An arginine on one helix of VapC, a ribonuclease from Actinomycetes, stands out at the site considered here: two glutamates, from separate helices of a 68-residue minibinder, converge on its side chain. All structures and changes in binding described below are the predictions of a computational model, not experimental observations.

The target sequence is: MIVWDTGALVAAADADDQDHARCVELMRRTPRPLLVPYPVLTEVCYLLEREHGTRAEAAFLRSISLGQISLIPLAAADIDRMVELVEKYADFPLGAVDASVFAIAERLGADAIATLDRRHFSVVRPRTPHSFALLP

The starting binder is: NAKKVKKEFIKEAKELKKEKKELKKEGKDSKEVKKVKKEQKAAAAEYYFLAGKSPGALSDEEVQELLA

Computed backbone of the complex, before any changes:
């Protein structure tokens, strides 16, 4: 089970991104639906619209509507966990979107997080006894 | 559905590539060429999100050639 962060999704959509090939390969080999935390939706949409226009943003939204991406809403327990995470890592700082990805990955028992931000995700200690792989 | 998305992307990508070449030949400024490049990127992003994992999907090399 893989939970997807903003950077990996945006890179997969941008042929000029230095990480494009790795993120597309990961996307293609990952069984659908792709699991995307709800706060990641808003970040992806913002970046796609700004860099590639409304068409790219709409295509991402349509992939959710067509069931190729599953949005994972925040549960109350995720919010409580995000409070702990943003407070513990205030000096980074750890942003709320990154905290939401980590909290959801913990709750779902994910094997990996799809991210290009290895610094932030490698420093955060999971509550569970096993850690997440960081892909690609 | 993925076959239809692929076919429509290839058609549009070829049209945009042709339009970009014609603008360059006509000596149009970089602003007009950049607008076509932006449309090429949007079409490719749409293809990657909608086609997903499918048999017969374009390779990254094939997509790059269509966008060149």

That arginine is R55, and its partners are the binder's E12 and E46. The binder's second helix supplies most of the starting interface, while the following loop and third helix reach the target's R28. Each design makes one substitution in the incumbent, the best binder so far, and is compared with it.

The first design carries E46M, and the predicted effect is negative. In the second helix, E46 lies against the target's R55 and A59 and forms a salt bridge with the arginine. Methionine offers length without charge, so loss of that pairing is a plausible cause, although the variant cannot be placed reliably on the target. The starting binder remains the incumbent.

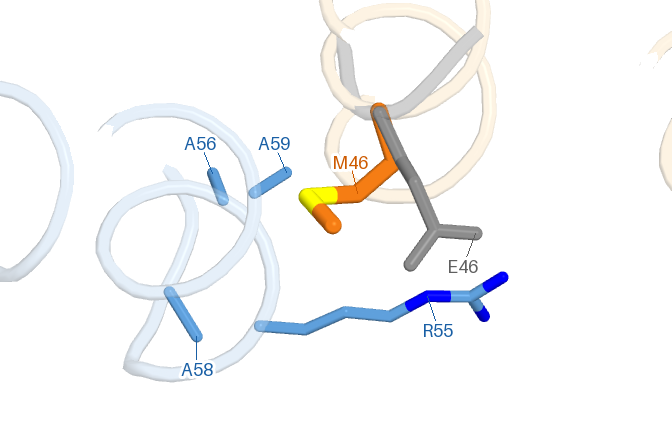
E46M laid onto the earlier pose, with the old side chain in gray, the new one in orange, and target residues R55, A56, A58 and A59 in blue. In every panel, a dashed line is a polar contact in that particular model; the text goes by what most predictions agree on, which may be fewer bonds.

D60E, in the third helix, has a strongly positive predicted effect. The aspartate rests on the target's V24 and pairs with R28. Glutamate keeps the salt bridge and adds a hydrogen bond to the target's H20, suggesting that the extra methylene lets one carboxylate reach both partners. Elsewhere, binder Y48 gains contact with target A13, and binder S54 hydrogen-bonds to target R32. The substitution is carried forward.

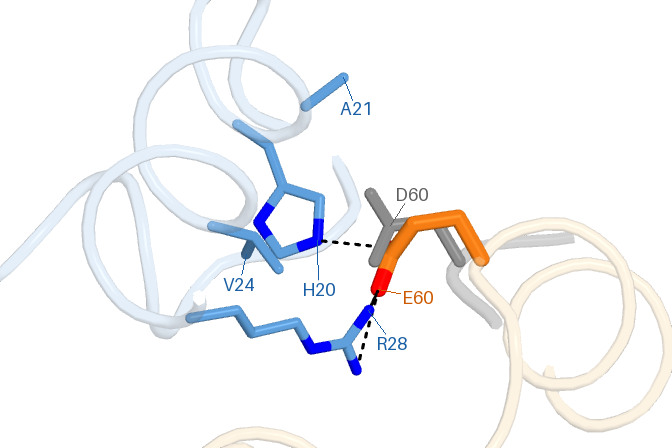
D60E with target residues H20, A21, V24 and R28.

For A57Y, in the loop, the predicted effect is negative, and alanine stays. Tyrosine lies against the target's R28, which alanine only grazes, and some contacts appear elsewhere. However, binder E46 no longer packs against target R55, and binder L50 loses target A59 and Q68. Accommodating the ring may cost the second helix some of its fit.

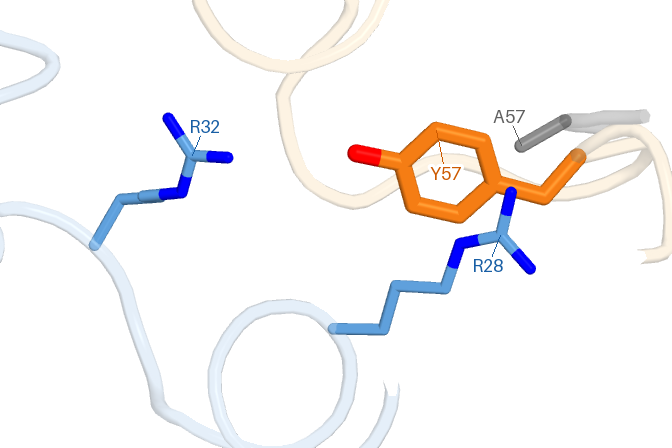
A57Y beside the target's R28 and R32.

The predicted effect of K53F, also in the loop, is positive. Lysine hydrogen-bonds to the target backbone at M27 and T30 and lies along M27 and R32. Phenylalanine contacts the target's M27, R28, R32 and Q68, with a backbone hydrogen bond to R32. A broad ring probably suits methionine and the aliphatic stems of the arginines, enough to offset hydrogen bonds lost here and at binder L50 and S54. K53F/D60E becomes the incumbent.

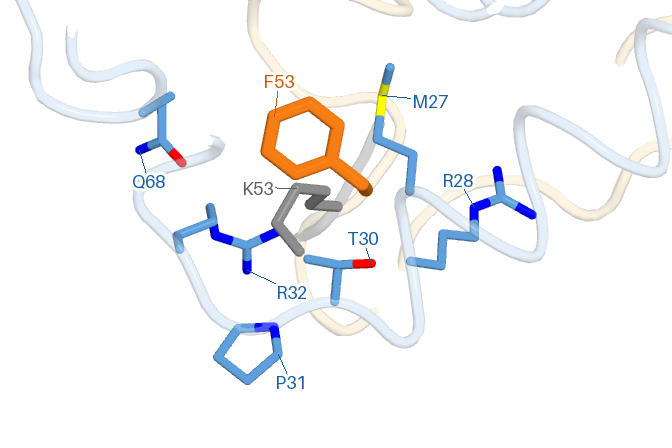
K53F among target residues M27, R28, T30, R32 and Q68.

A57G is essentially neutral in the prediction and is not retained. Glycine, like alanine, only brushes the target's R28, while binder F53 trades contact with that arginine for target A12. The methyl group at position 57 appears to contribute little.

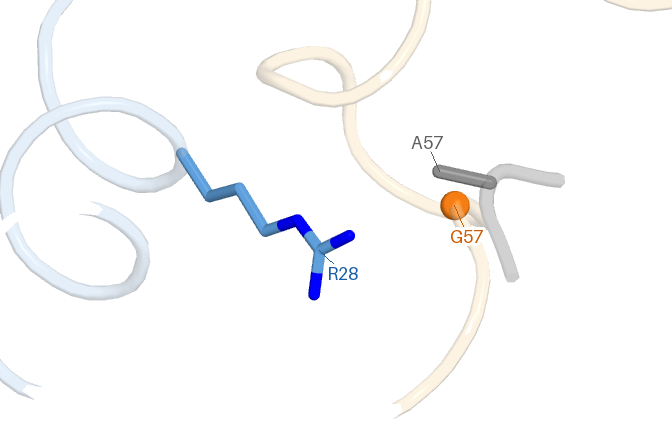
A57G next to the target's R28.

With A45G, in the second helix, the predicted effect is negative. Alanine sits against the target's A13, whereas glycine scarcely reaches A13 or A56. Despite gains elsewhere, binder Y48 also loses contact with target V24. Removing the methyl probably leaves a gap, and glycine's flexibility may weaken the helix. Alanine is kept.

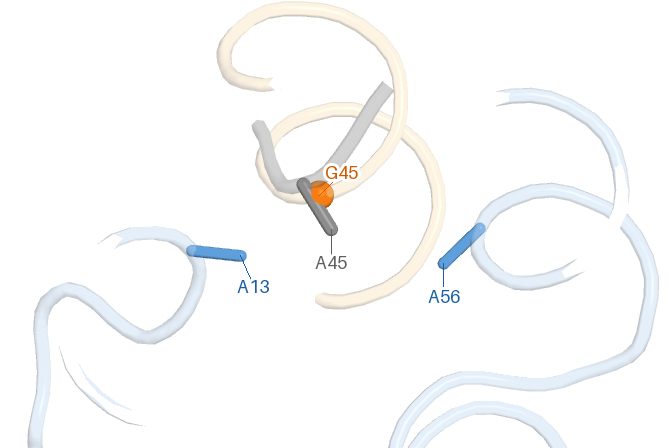
A45G facing target residues A13 and A56.

E60Q gives a negative predicted effect, leaving the incumbent in place. Glutamine touches the target's H20 and hydrogen-bonds to the backbone of A15, but lacks glutamate's hydrogen bond to H20 and salt bridge with R28. Binder A45 also loses contact with target A13. The amide has nearly the shape of the carboxylate, yet its alternative contacts seem a poor exchange.

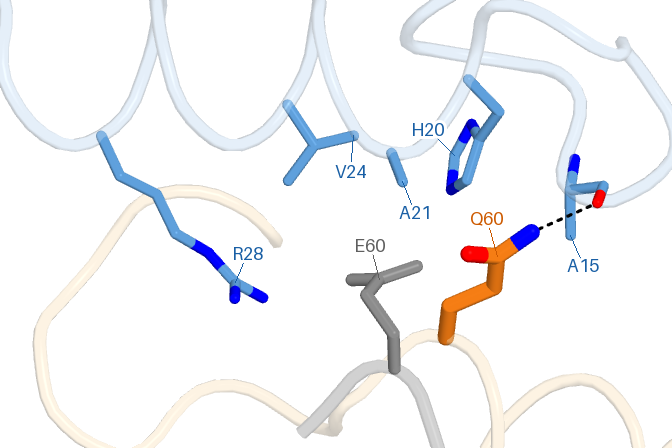
E60Q with the target's A15, H20, V24 and R28.

At the same position, E60L has no appreciable predicted effect, and glutamate stays. Leucine gives up both polar interactions and settles on the target's A21 and V24, while binder F53 gains contact with target A12 and V24. Charge is therefore dispensable here: hydrophobic packing apparently compensates for its loss in a way that glutamine's contacts do not.

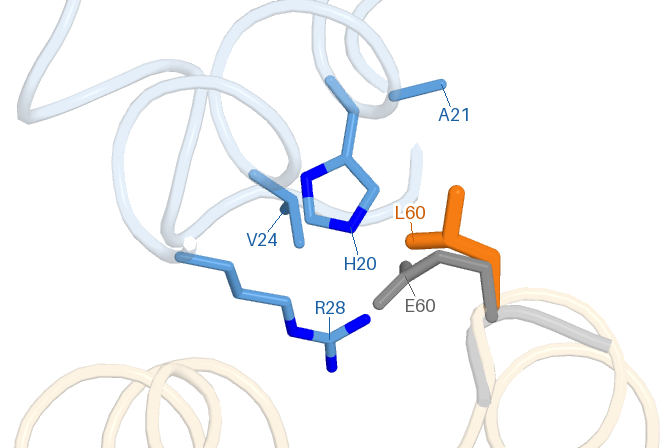
L60, from E60L, shown with target residues H20, A21, V24 and R28.

Y48H, in the second helix, has a strongly negative predicted effect and is discarded. Tyrosine spans the target's A13, H20 and V24 and hydrogen-bonds to H20, while the smaller histidine retains only V24. The losses extend to binder F53 and E60, which lose their packing and salt bridge with target R28, and to binder Q64, which loses its hydrogen bond to target A15. Tyrosine may thus help to position its neighbours.

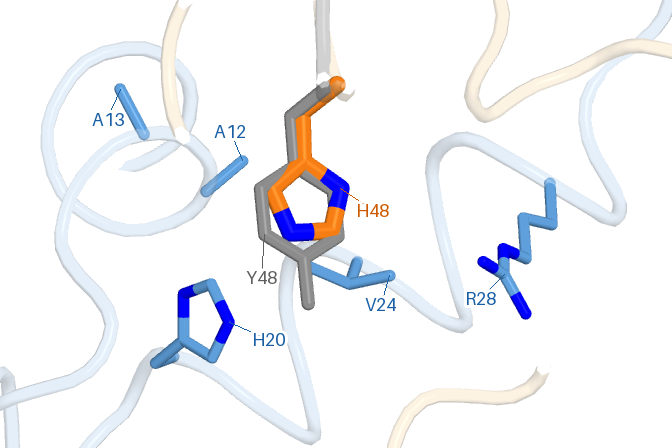
Y48H amid the target's A12, A13, H20, V24 and R28.

For K41L, earlier in that helix, the predicted effect is positive. Lysine contacts the target's D16 and H52, forming a salt bridge with D16. Leucine simply rests against D16, and the binder's K37, one helical turn away, takes over the salt bridge. Binder A42 and E60 also gain contact with target H52 and V24, respectively. The benefit plausibly comes from adding nonpolar packing while the aspartate keeps a charged partner. The incumbent is now K41L/K53F/D60E.

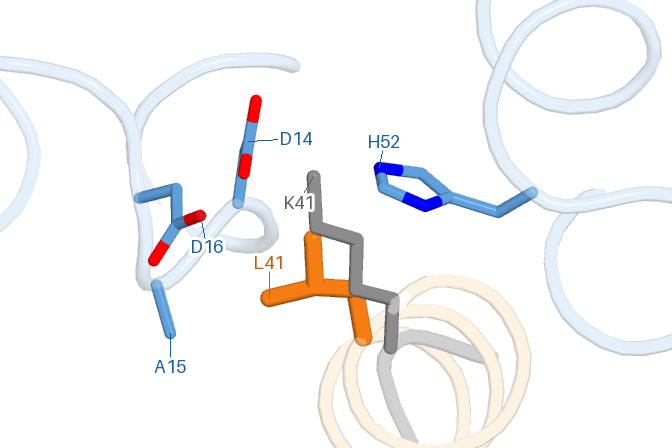
K41L near target residues D14, A15, D16 and H52.

The predicted effect of Y48F is large and negative, so tyrosine is retained. Phenylalanine still meets the target's H20 and V24, but loses A13 and cannot hydrogen-bond to H20. As with histidine, the salt bridge from binder E60 to target R28 disappears. Since only a hydroxyl has been removed, that group appears to support the surrounding polar network.

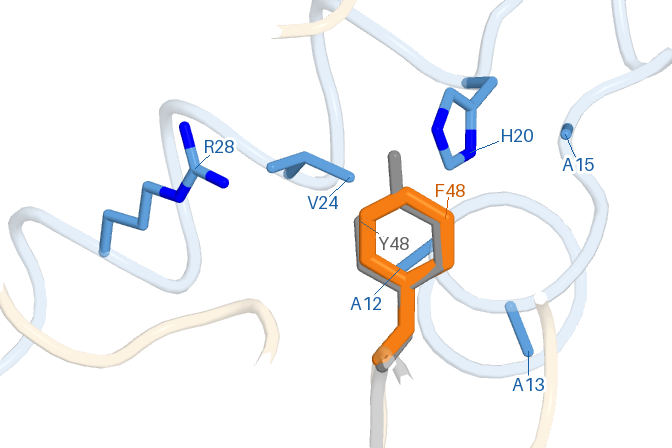
Y48F with the target's A13, H20, V24 and R28.

A45G, now made in the incumbent that carries L41, has a strongly negative predicted effect. Here alanine touches both A13 and H52 of the target, and the glycine variant yields no dependable bound arrangement. Its contacts cannot be interpreted, but the result agrees with the earlier inference that the methyl serves packing, helix stability or both. Alanine again stays.

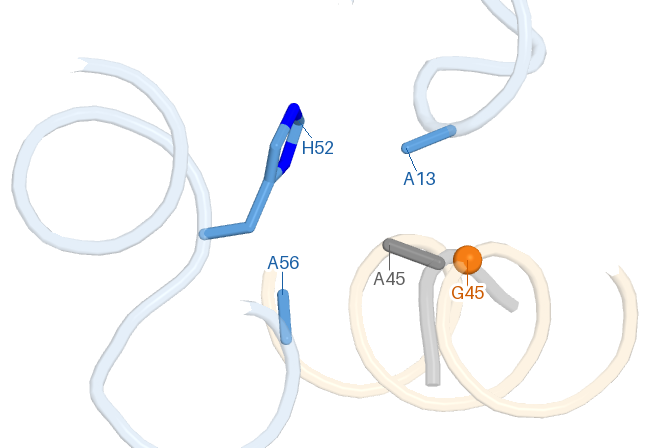
A45G beside target residues A13, H52 and A56.

In the loop, F53L produces a negative predicted effect and is not adopted. In this incumbent, phenylalanine lies on the target's A12 and M27. Leucine keeps M27 and engages R32 through packing and a backbone hydrogen bond, but misses A12, and binder A42 loses target R55. The larger, flat ring may cover this surface better, though the contacts alone do not settle the matter.

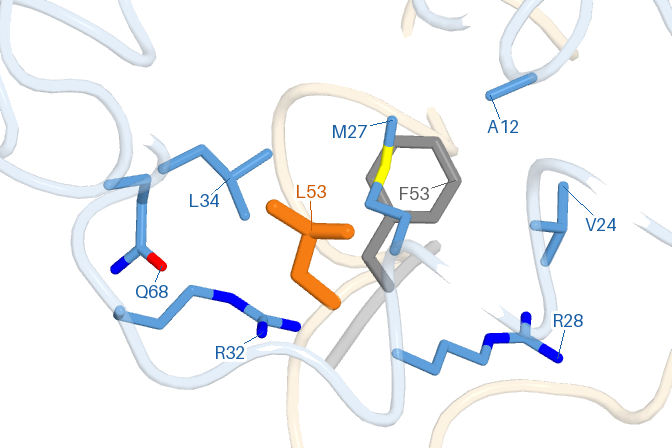
F53L among the target's A12, M27, R28 and R32.

With L41H the predicted effect is negative, and leucine remains. Histidine preserves contact with the target's D16 and even adds a hydrogen bond to it, but the salt bridge from binder K37 is lost. Like the original lysine, a polar residue at position 41 may compete with K37 for the aspartate.

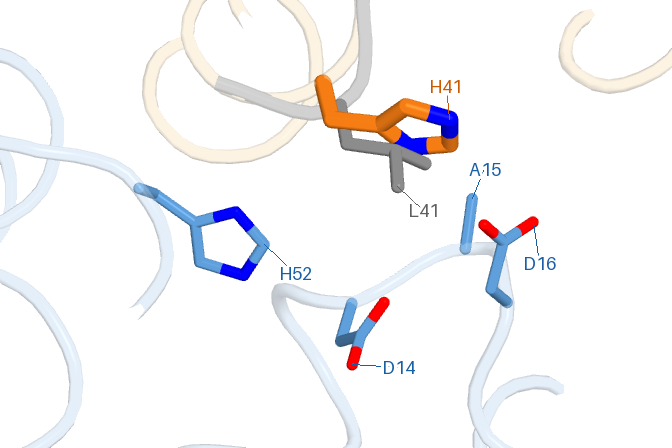
L41H with target residues D14, A15, D16 and H52.

K37D, in the second helix, has a large negative predicted effect. Lysine pairs with the target's D16, whereas aspartate finds no stable partner on the target, and binder A42 loses contact with target R55. Reversing the charge removes an attraction and probably introduces repulsion between carboxylates. The incumbent is unchanged.

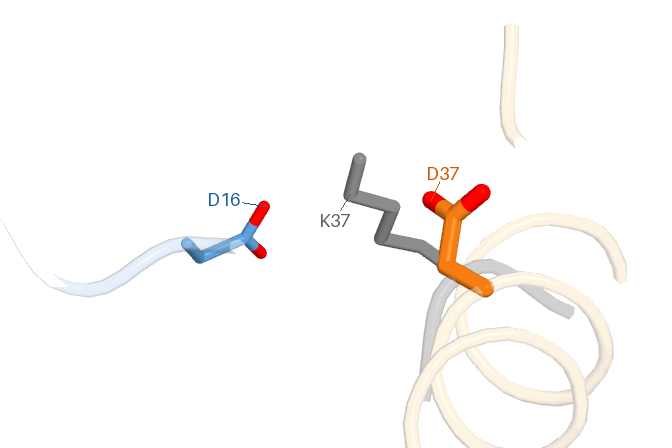
K37D and the target's D16.

For F49K, the predicted effect is strongly negative, and phenylalanine is kept. From the second helix, its ring occupies a hydrophobic patch formed by the target's A13, L48, A59 and F60. No trustworthy placement emerges for the lysine variant. A likely explanation is that it sacrifices aromatic packing and would have to bury a charge among nonpolar side chains.

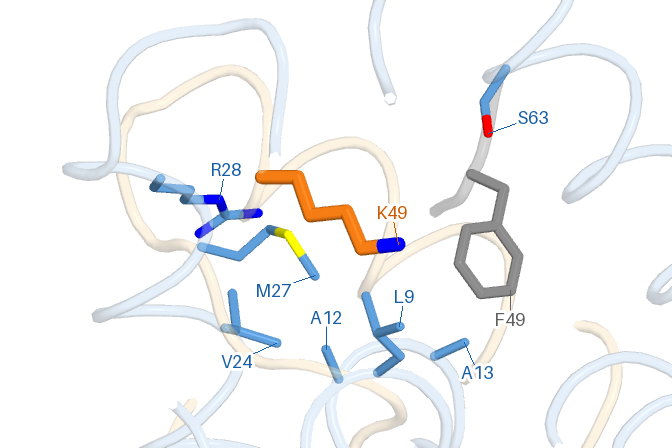
F49K laid onto the earlier pose, with target residues including L9, A12, A13, M27 and S63.

A42S leaves predicted binding about the same and is not carried forward. Alanine, in the second helix, contacts the target's H52 and R55. Serine keeps H52 and hydrogen-bonds to its backbone but gives up R55, while binder Y48 loses target V24. The new bond and the lost packing seem to cancel.

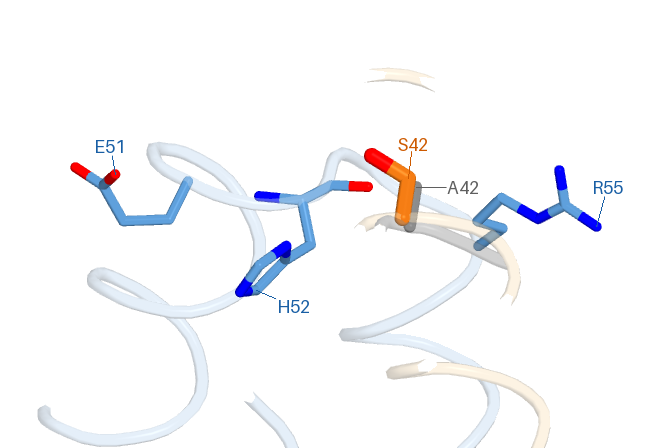
A42S alongside the target's E51, H52 and R55.

The best design overall is K41L/K53F/D60E, with a confidently modelled interface and a strongly positive predicted effect relative to the starting binder.

Its sequence is: NAKKVKKEFIKEAKELKKEKKELKKEGKDSKEVKKVKKEQLAAAAEYYFLAGFSPGALSEEEVQELLA

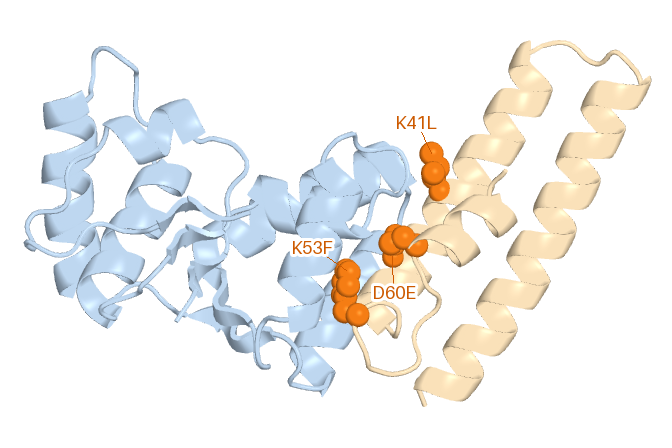
The whole final complex, with the target in pale blue, the binder in pale orange and the side chains changed by K41L/K53F/D60E as orange spheres.

Against this target, the predictions favor a helix that presents alanine at position 45 to the target's A13, tyrosine at 48 to its H20 and V24, and phenylalanine at 49 to the hydrophobic patch around its L48 and F60. Complementary charges surround this core, with binder K37 facing target D16 and binder E46 facing target R55. Position 41 fares best with leucine, which packs against the aspartate and leaves the salt bridge to K37.

Beyond that helix, the predictions favor an aromatic ring at binder position 53, against the target's M27, and a glutamate at 60 that reaches the target's H20 and R28, although leucine does about as well there through packing. Small residues suffice at binder positions 42 and 57. The changes they disfavor are glycine at 45, histidine or phenylalanine at 48, lysine at 49, an acid at 37, methionine at 46, tyrosine at 57 and glutamine at 60. Throughout, a new contact is best judged together with the neighbouring contacts it is predicted to displace.